# Fitting a nanobody to the GGDEF domain of AZC_3085

A surface that mixes exposed aromatic rings with charged side chains makes competing demands on a binder, which must cover the nonpolar parts without stranding charges away from water. The GGDEF domain of AZC_3085, an uncharacterized protein from Azorhizobium caulinodans, presents such a site: a helical patch of hydrophobic and acidic residues beside a strand and loop where arginines flank aromatic rings.

Target sequence: GAVVLMLRDLGVVKTSFGDDWAEPMIVETANLLSRMLPQEACLGRTGESEFTVVTWQPGAAAELAETLIGRLRSAIESGGRRFYLRVGLGVVERPGDATYLLRDAEMAARDCRDGHLLHFAEH

Starting nanobody (VHH): QLQLVESGGGLVQAGGSMRLSCAASGFTDDTMVGWHRQAPGKQRELVAKIYGDETSYDDSVKGRFTISRDNTKNTVYLQMNSLKVEDTAVYYCAAATYEDGRLAKYWGQGTQVTVSS

Computed backbone of the complex, before any changes:
Amino acid sequence: GAVVLMLRDLGVVKTSFGDDWAEPMIVETANLLSRMLPQEACLGRTGESEFTVVTWQPGAAAELAETLIGRLRSAIESGGRRFYLRVGLGVVERPGDATYLLRDAEMAARDCRDGHLLHFAEH
Amino acid sequence: QLQLVESGGGLVQAGGSMRLSCAASGFTDDTMVGWHRQAPGKQRELVAKIYGDETSYDDSVKGRFTISRDNTKNTVYLQMNSLKVEDTAVYYCAAATYEDGRLAKYWGQGTQVTVSS
């Protein structure tokens, strides 16, 4: 399975309020995902505003996504600053080619509202 | 939806002081607010910002400019001291807040600050 996380606010923050506010969002997202990785999973930064976790265990992607939604409701503290990570999450829980999983999860993450869990299955 | 109203600009002598105000009925603790400026022929630049208790400044204005918030008046201020001719610009208030799950950005109309030698 796969989870794609998209930072919804990164572009606005970078262009309107500077890199010093945007960079902690990236760093703390990477740190959070790294701490939450299930066994036999890979984390990658797949775009400027995008992170992807690929999982091999059944149900691991959906479980990770639900845990992320819960955690991301709380403020993130970094360098004496507090902020909220507003994200789109896409989840794909089908067995199959990792290329298809990534593409489909990426599409779901682009279309979701903040804090919503989207599930995509290929038949 | 925020409506931003800027005031306080005008003409001032170098070395003088001026306070800009940005008022909006919808400011909250999670509203990012900043002051940008654009001098003739130059790109718009962020000079000061505030979010909750946190403030930050461009190096060109540190020690001279102070941003502050008065939540009882729904107003963010930019206190500008020791003004230089180089500070001459149109100053814009910008705010960002969440609407329908997205960060929405708002700009004021701008207020001219002219520093004469």
């Amino acid at each position: 399975g796969a989870v794609v996380l998209m930072l919804r606010d990164l572009g606005v923050v970078k262009t309107s309020f500077g890199d010093d506010w945007a960079e902690p969002m990236i760093v703390e997202t990477a740190n959070l995902l790294s701490r939450m990785l299930p066994q036999e999973a890979c984390l990658g930064r797949t775009g400027e505003s995008e992170f992807t976790v690929v999982t091999w265990q059944p149900g691991a992607a959906a479980e990770l996504a639900e845990t992320l939604i819960g955690r991301l409701r709380s403020a993130i503290e970094s360098g004496g600053r507090r902020f909220y990570l507003r994200v789109g999450l896409g989840v794909v829980e089908r067995p199959g080619d990792a290329t298809y999983l990534l593409r489909d999860a990426e599409m779901a993450a682009r279309d979701c509202r903040d804090g919503h869990l989207l599930h995509f299955a290929e038949h | 939806q925020l409506q931003l109203v800027e005031s306080g600009g005008g003409l001032v002598q170098a070395g003088g002081s001026m306070r800009l105000s940005c008022a909006a009925s919808g400011f909250t603790d999670d509203t990012m607010v900043g002051w940008h400026r654009q001098a003739p022929g130059k790109q718009r630049e962020l000079v000061a910002k505030i979010y909750g208790d946190e403030t930050s400044y461009d190096d060109s204005v540190k020690g001279r400019f102070t941003i502050s918030r008065d939540n009882t008046k729904n107003t963010v201020y930019l206190q500008m001291n020791s003004l230089k001719v180089e500070d001459t610009a149109v100053y814009y208030c910008a705010a960002a807040t969440y609407e329908d799950g997205r960060l929405a950005k708002y700009w004021g109309q701008g207020t001219q600050v002219t520093v004469s030698s």

Numbering runs sequentially along each chain and follows no antibody convention. All structures and binding effects here are computed, not measured, and may be mistaken.

In the starting model, the binder's M32, L46, K49 and A96 surround the target's F17, while M32, K49, Y51 and E54 meet the target's W21. The binder's H36, L103 and K105 lie along the target helix bearing D9, V12 and S16. Each round alters the incumbent, meaning the best design so far, and is judged against it. Substitutions always refer to the binder.

## 1. E54→D

E54→D, in CDR2, is predicted to boost binding and is carried forward. Glutamate rests against the target's W21 and R81, forming a salt bridge with the latter. Aspartate, one methylene shorter, keeps the charge but only grazes W21. These reduced contacts do not explain the gain.

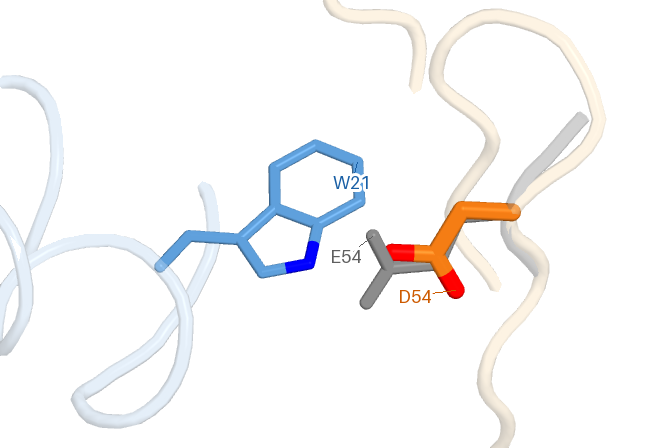
E54→D beside target W21, with the old binder laid onto the new pose, the old side chain in gray, the new one in orange and the target residue in blue. Dashes in these pictures mark polar contacts in a single prediction; only those that persist from model to model count as bonds in the text.

## 2. R102→H

In CDR3, R102→H is predicted to diminish binding, so arginine stays. Both side chains lie against the target's R86, but only arginine makes a salt bridge with the target's D114. Histidine is shorter and mostly neutral, and giving up that ion pair with nothing in return may account for the decline.

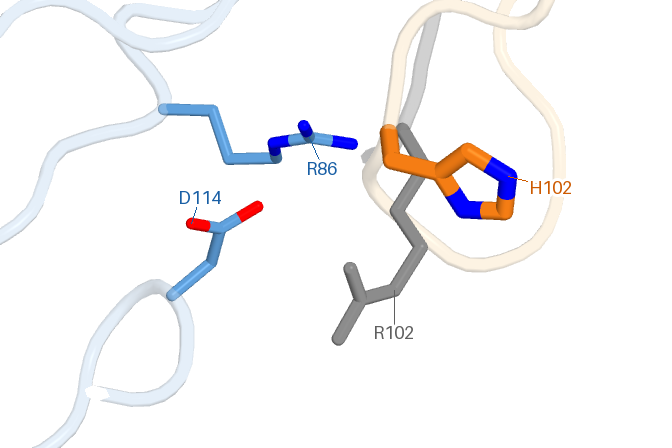
R102→H with target residues R86 and D114.

## 3. K105→L

The CDR3 substitution K105→L leaves predicted binding about the same and is not adopted. Lysine touches the target's V12, whereas leucine also reaches S16 and F17. Meanwhile, binder K49 loses contact with F17, binder Y98 loses its hydrogen bond to the backbone of target Y84, and binder R102 approaches the like charge of target R113. The gains and losses may cancel.

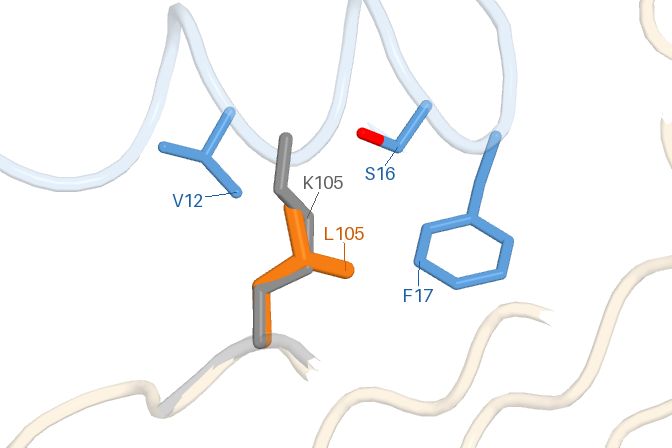
K105→L alongside the target's V12, S16 and F17.

## 4. Y51→W and R102→E

Together, Y51→W in CDR2 and R102→E in CDR3 are predicted to boost binding, and both enter the incumbent. Tyrosine 51 contacts the target's W21 and R81 and hydrogen-bonds to the backbone of R82. Tryptophan gives up that bond but extends to the target's F83, so its larger ring spans aromatic residues of both helix and strand.

Glutamate 102 stays against target R86, without the bridge to D114. Elsewhere, binder D54 gains packing and a hydrogen bond with W21, and the backbone of binder G101 bonds to R86. Broader aromatic coverage is a plausible benefit, although neither substitution can be credited separately.

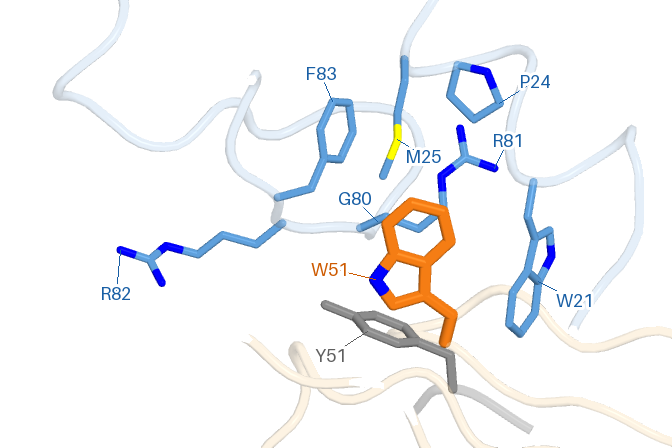
Y51→W among target residues including W21, R81, R82 and F83.

## 5. Y98→V and L103→H

Combining Y98→V and L103→H in CDR3 is predicted to diminish binding sharply, and the incumbent stands. Tyrosine 98 lies against the target's F83, Y84 and R86 and bonds to the Y84 backbone, while leucine 103 covers the target's D9 and V12. The variant cannot be placed reliably on the target, so its contacts are unknown. Losing a broad ring, introducing a polar one in place of leucine, or both could be responsible.

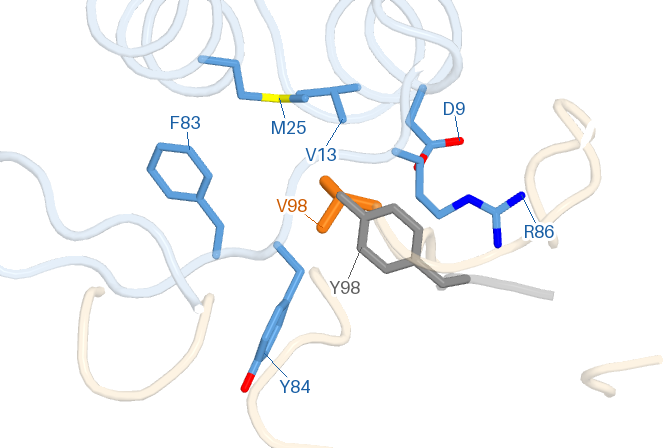
Y98→V, with the old binder overlaid on the new pose and target residues including F83, Y84 and R86.

## 6. K105→L

Applied to the newer incumbent, K105→L is predicted to leave binding essentially unchanged, so lysine remains. Here lysine donates a hydrogen bond to the target's S16, which leucine exchanges for packing against S16 and F17. Hydrogen bonds also shift elsewhere: binder W51 gains one to the backbone of target R82, the binder's L103 backbone gains one to target D9, and binder G101 loses its bond to target R86. Position 105 appears to accept either a polar or a nonpolar contact.

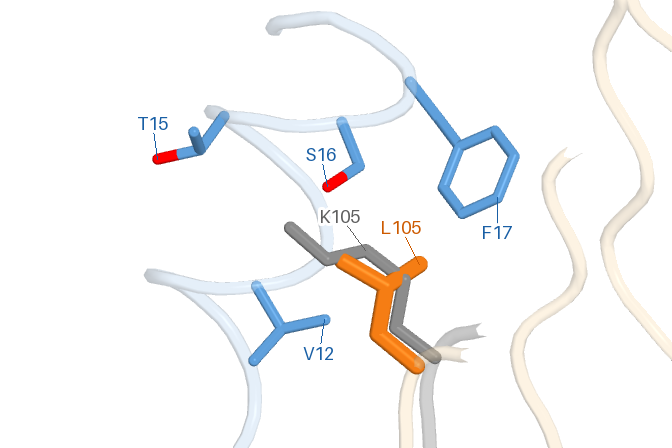
K105→L with the target's V12, T15, S16 and F17.

## 7. D54→S and E102→R

The pair D54→S and E102→R is predicted to diminish binding and is set aside. In the incumbent, aspartate 54 touches the target's W21 and R81, with a hydrogen bond to the first and a salt bridge to the second. Neutral serine retains only contact with R81. At position 102, arginine brings a positive charge close to the target's R86. Either change could be costly, and new hydrogen bonds from binder W51 and L103 apparently do not compensate.

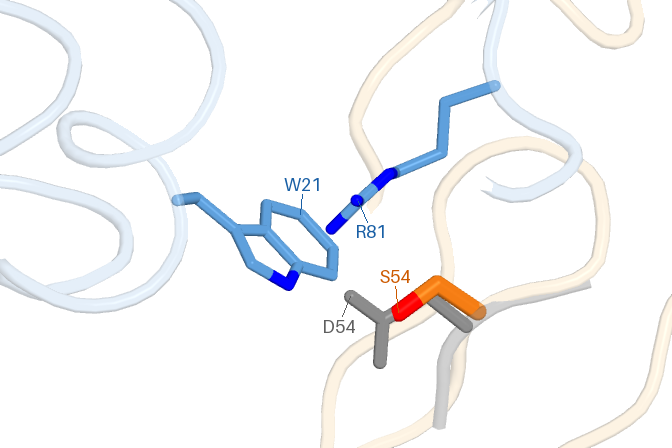
D54→S near target residues W21 and R81.

## 8. Y98→F

Y98→F removes just a hydroxyl group and is predicted to diminish binding greatly. The incumbent keeps tyrosine. Phenylalanine still meets the target's F83, Y84 and R86, but the hydrogen bond to the Y84 backbone disappears. The binder also loses packing from D30 to target R82 and from D54 to target R81, along with the bond from its G101 backbone to R86. In this design, the hydroxyl may help position the binder along the strand.

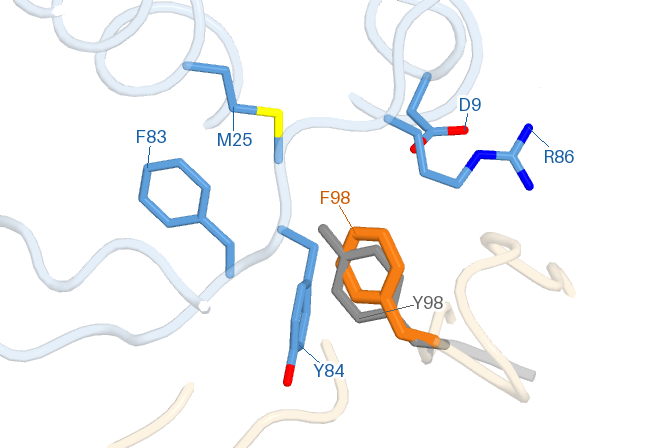
Y98→F with the target's D9, M25, F83, Y84 and R86.

## 9. D30→E and D54→E

Lengthening two acids, through D30→E in CDR1 and D54→E in CDR2, is predicted to diminish binding, and neither is kept. Position 30 preserves its salt bridge with the target's R82. Position 54 preserves its interactions with the target's W21 and R81, but now approaches the target's negatively charged D20. Repulsion there would fit the preference for aspartate in round 1, though an effect of E30 cannot be excluded.

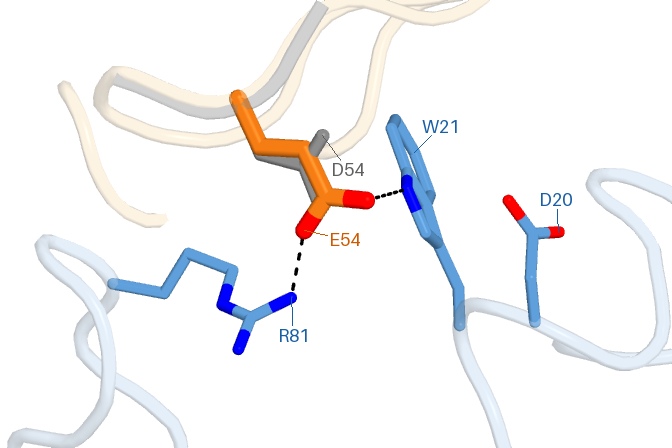
D54→E beside target D20, W21 and R81.

## 10. Y98→W and G101→R

The CDR3 substitutions Y98→W and G101→R are jointly predicted to boost binding, giving a new incumbent. Tryptophan retains contact with the target's F83 and Y84, including the hydrogen bond to the Y84 backbone, but no longer touches R86. Arginine 101 replaces glycine's backbone bond to R86 with side-chain contact on the target's R73 and Y84.

Binder D30 also gains a hydrogen bond to the backbone of target R82, while binder D54 loses packing on target R81. Indole and guanidinium groups both offer flat faces suited to aromatic neighbors, which may help here, but their contributions are not separated.

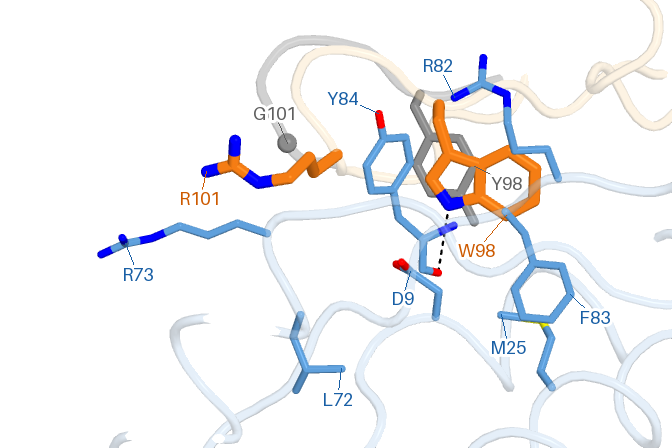
Y98→W and G101→R amid target residues including R73, R82, F83 and Y84.

## 11. E102→K

Reversing a charge with E102→K is predicted to boost binding, and lysine joins the incumbent. Both residues rest against the target's R86. Simple electrostatics would favor glutamate beside an arginine, so the contacts leave this result unexplained. The charge of the nearest neighbor is evidently an incomplete guide.

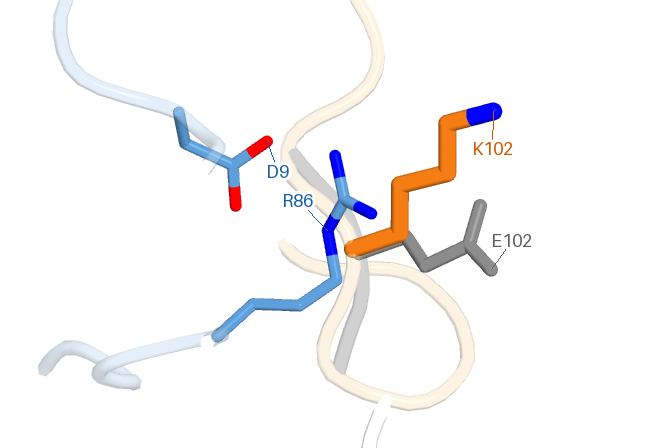
E102→K with target residues D9 and R86.

## 12. M32→V

M32→V, in CDR1, is predicted to diminish binding severely, and methionine is retained. Its flexible side chain contacts the target's V13, F17 and W21, whereas the valine variant yields no dependable bound structure. Valine is also hydrophobic, but it is shorter and branches next to the backbone. This cluster probably requires reach and shape as well as nonpolar character.

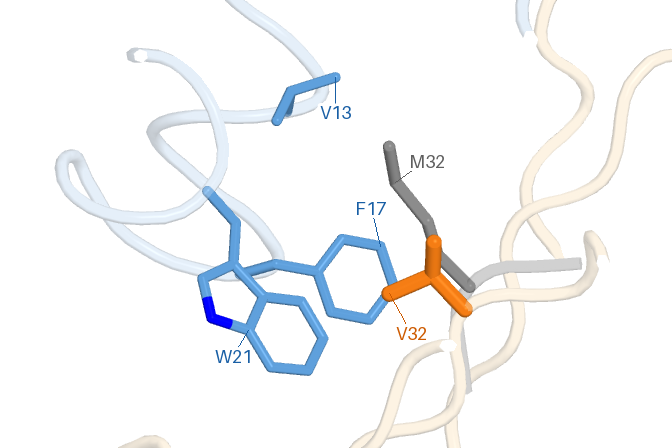
M32→V with the target's V13, F17 and W21.

## 13. W51→R

With W51→R, predicted binding diminishes, so the incumbent is unchanged. Arginine still touches the target's W21 and R81, but it misses F83 and places its positive charge near that of R81. Binder D30 also loses its packing and hydrogen bond with target R82, and binder M32 loses contact with target V13. A neutral aromatic ring seems better matched to this junction of helix and strand.

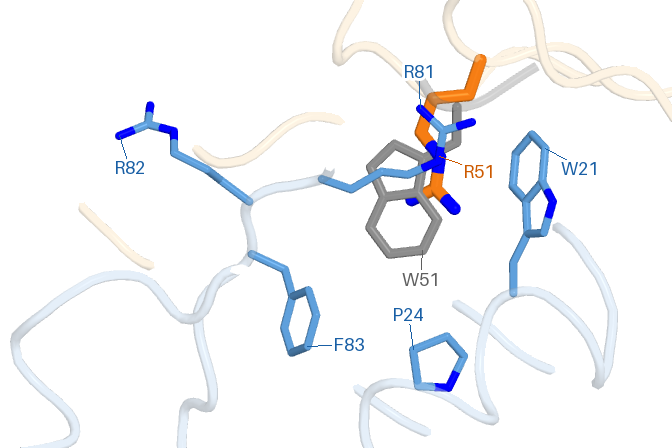
W51→R among target residues W21, P24, R81, R82 and F83.

## 14. I50→Y and K102→Q

I50→Y in CDR2, combined with K102→Q in CDR3, is predicted to diminish binding, and both are discarded. The direct contacts reveal little: either residue at 50 merely brushes the target's W21, and either at 102 lies against the target's R86. Binder D30 loses its bond to the backbone of target R82, and binder K49 no longer presses on target F17. An indirect shift in fit is possible, from either substitution.

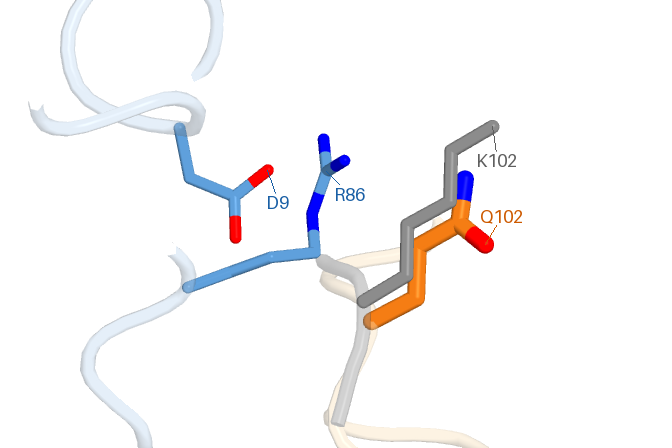
K102→Q with the target's D9 and R86.

## 15. W98→F

W98→F is predicted to make little difference to binding, and tryptophan stays. Both rings contact the target's F83 and Y84, although binder D30 loses its hydrogen bond to the backbone of target R82. Unlike tyrosine in round 8, tryptophan in the current model has no hydrogen bond to Y84 to lose. That difference, or support from the altered CDR3, may explain why phenylalanine is now tolerated.

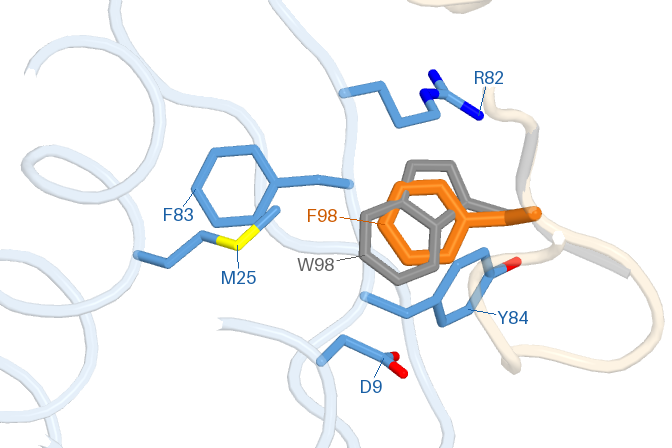
W98→F beside target D9, M25, R82, F83 and Y84.

## 16. W98→V

W98→V is predicted to diminish binding steeply and is not carried forward. Tryptophan lies against the target's F83 and Y84, but with valine no trustworthy arrangement of the complex emerges. Here valine is tested without the accompanying substitution of round 5, and the result suggests that a small branched side chain cannot replace the ring at this position.

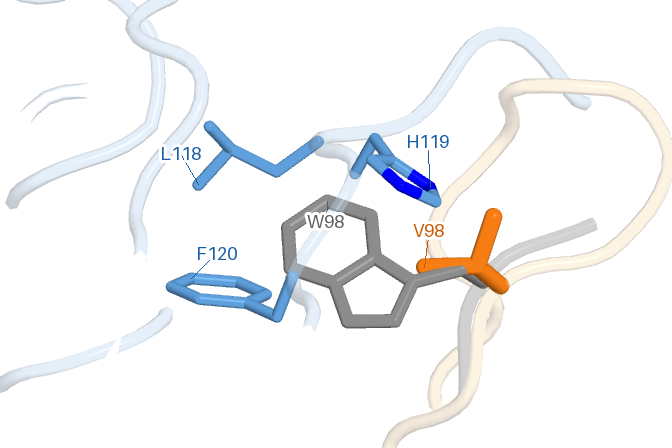
W98→V, with the old binder overlaid on the new pose and target residues L118, H119 and F120 drawn.

## The resulting design

The best design overall is the incumbent from round 11, which differs from the start by Y51→W, E54→D, Y98→W, G101→R and R102→K. It is predicted to bind far better than the starting nanobody, with moderate confidence in the modelled interface.

Final sequence: QLQLVESGGGLVQAGGSMRLSCAASGFTDDTMVGWHRQAPGKQRELVAKIWGDDTSYDDSVKGRFTISRDNTKNTVYLQMNSLKVEDTAVYYCAAATWEDRKLAKYWGQGTQVTVSS

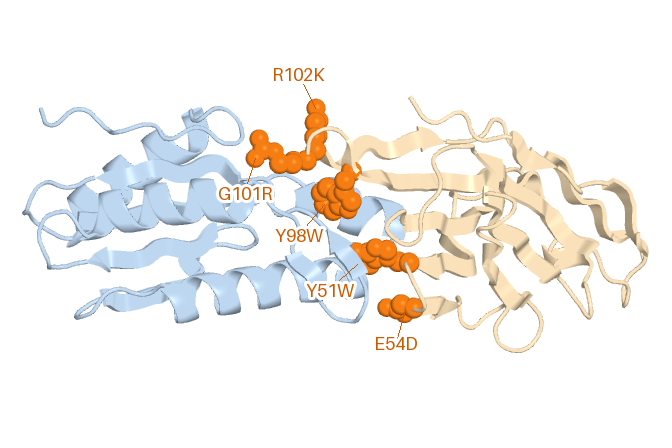
The whole final complex, with the target in pale blue, the binder in pale orange and side chains that differ from the start as orange spheres.

## What this target wants from a binder

The predictions favor nonpolar coverage of both parts of the site. Methionine at binder position 32 reaches the target's V13, F17 and W21, an aromatic ring at 98 meets its F83 and Y84, and tryptophan at 51 links W21 to F83. The binder's H36, L46, K49, A96 and L103 complete the contact with the helical patch, though none is tested alone.

Around this core, the favored design pairs aspartates at 30 and 54 with the target's R82 and R81, respectively. It also lays arginine 101 against target Y84, despite the nearby positive charge of target R73. Lysine is preferred to glutamate at 102, while 105 accepts lysine or leucine.

Above all, the predictions disfavor valine at 32 or 98. They also argue against arginine at 51 and the longer acid at 54. Phenylalanine at 98 is costly in one setting and tolerated in another, so it needs to be judged together with the loop that carries it.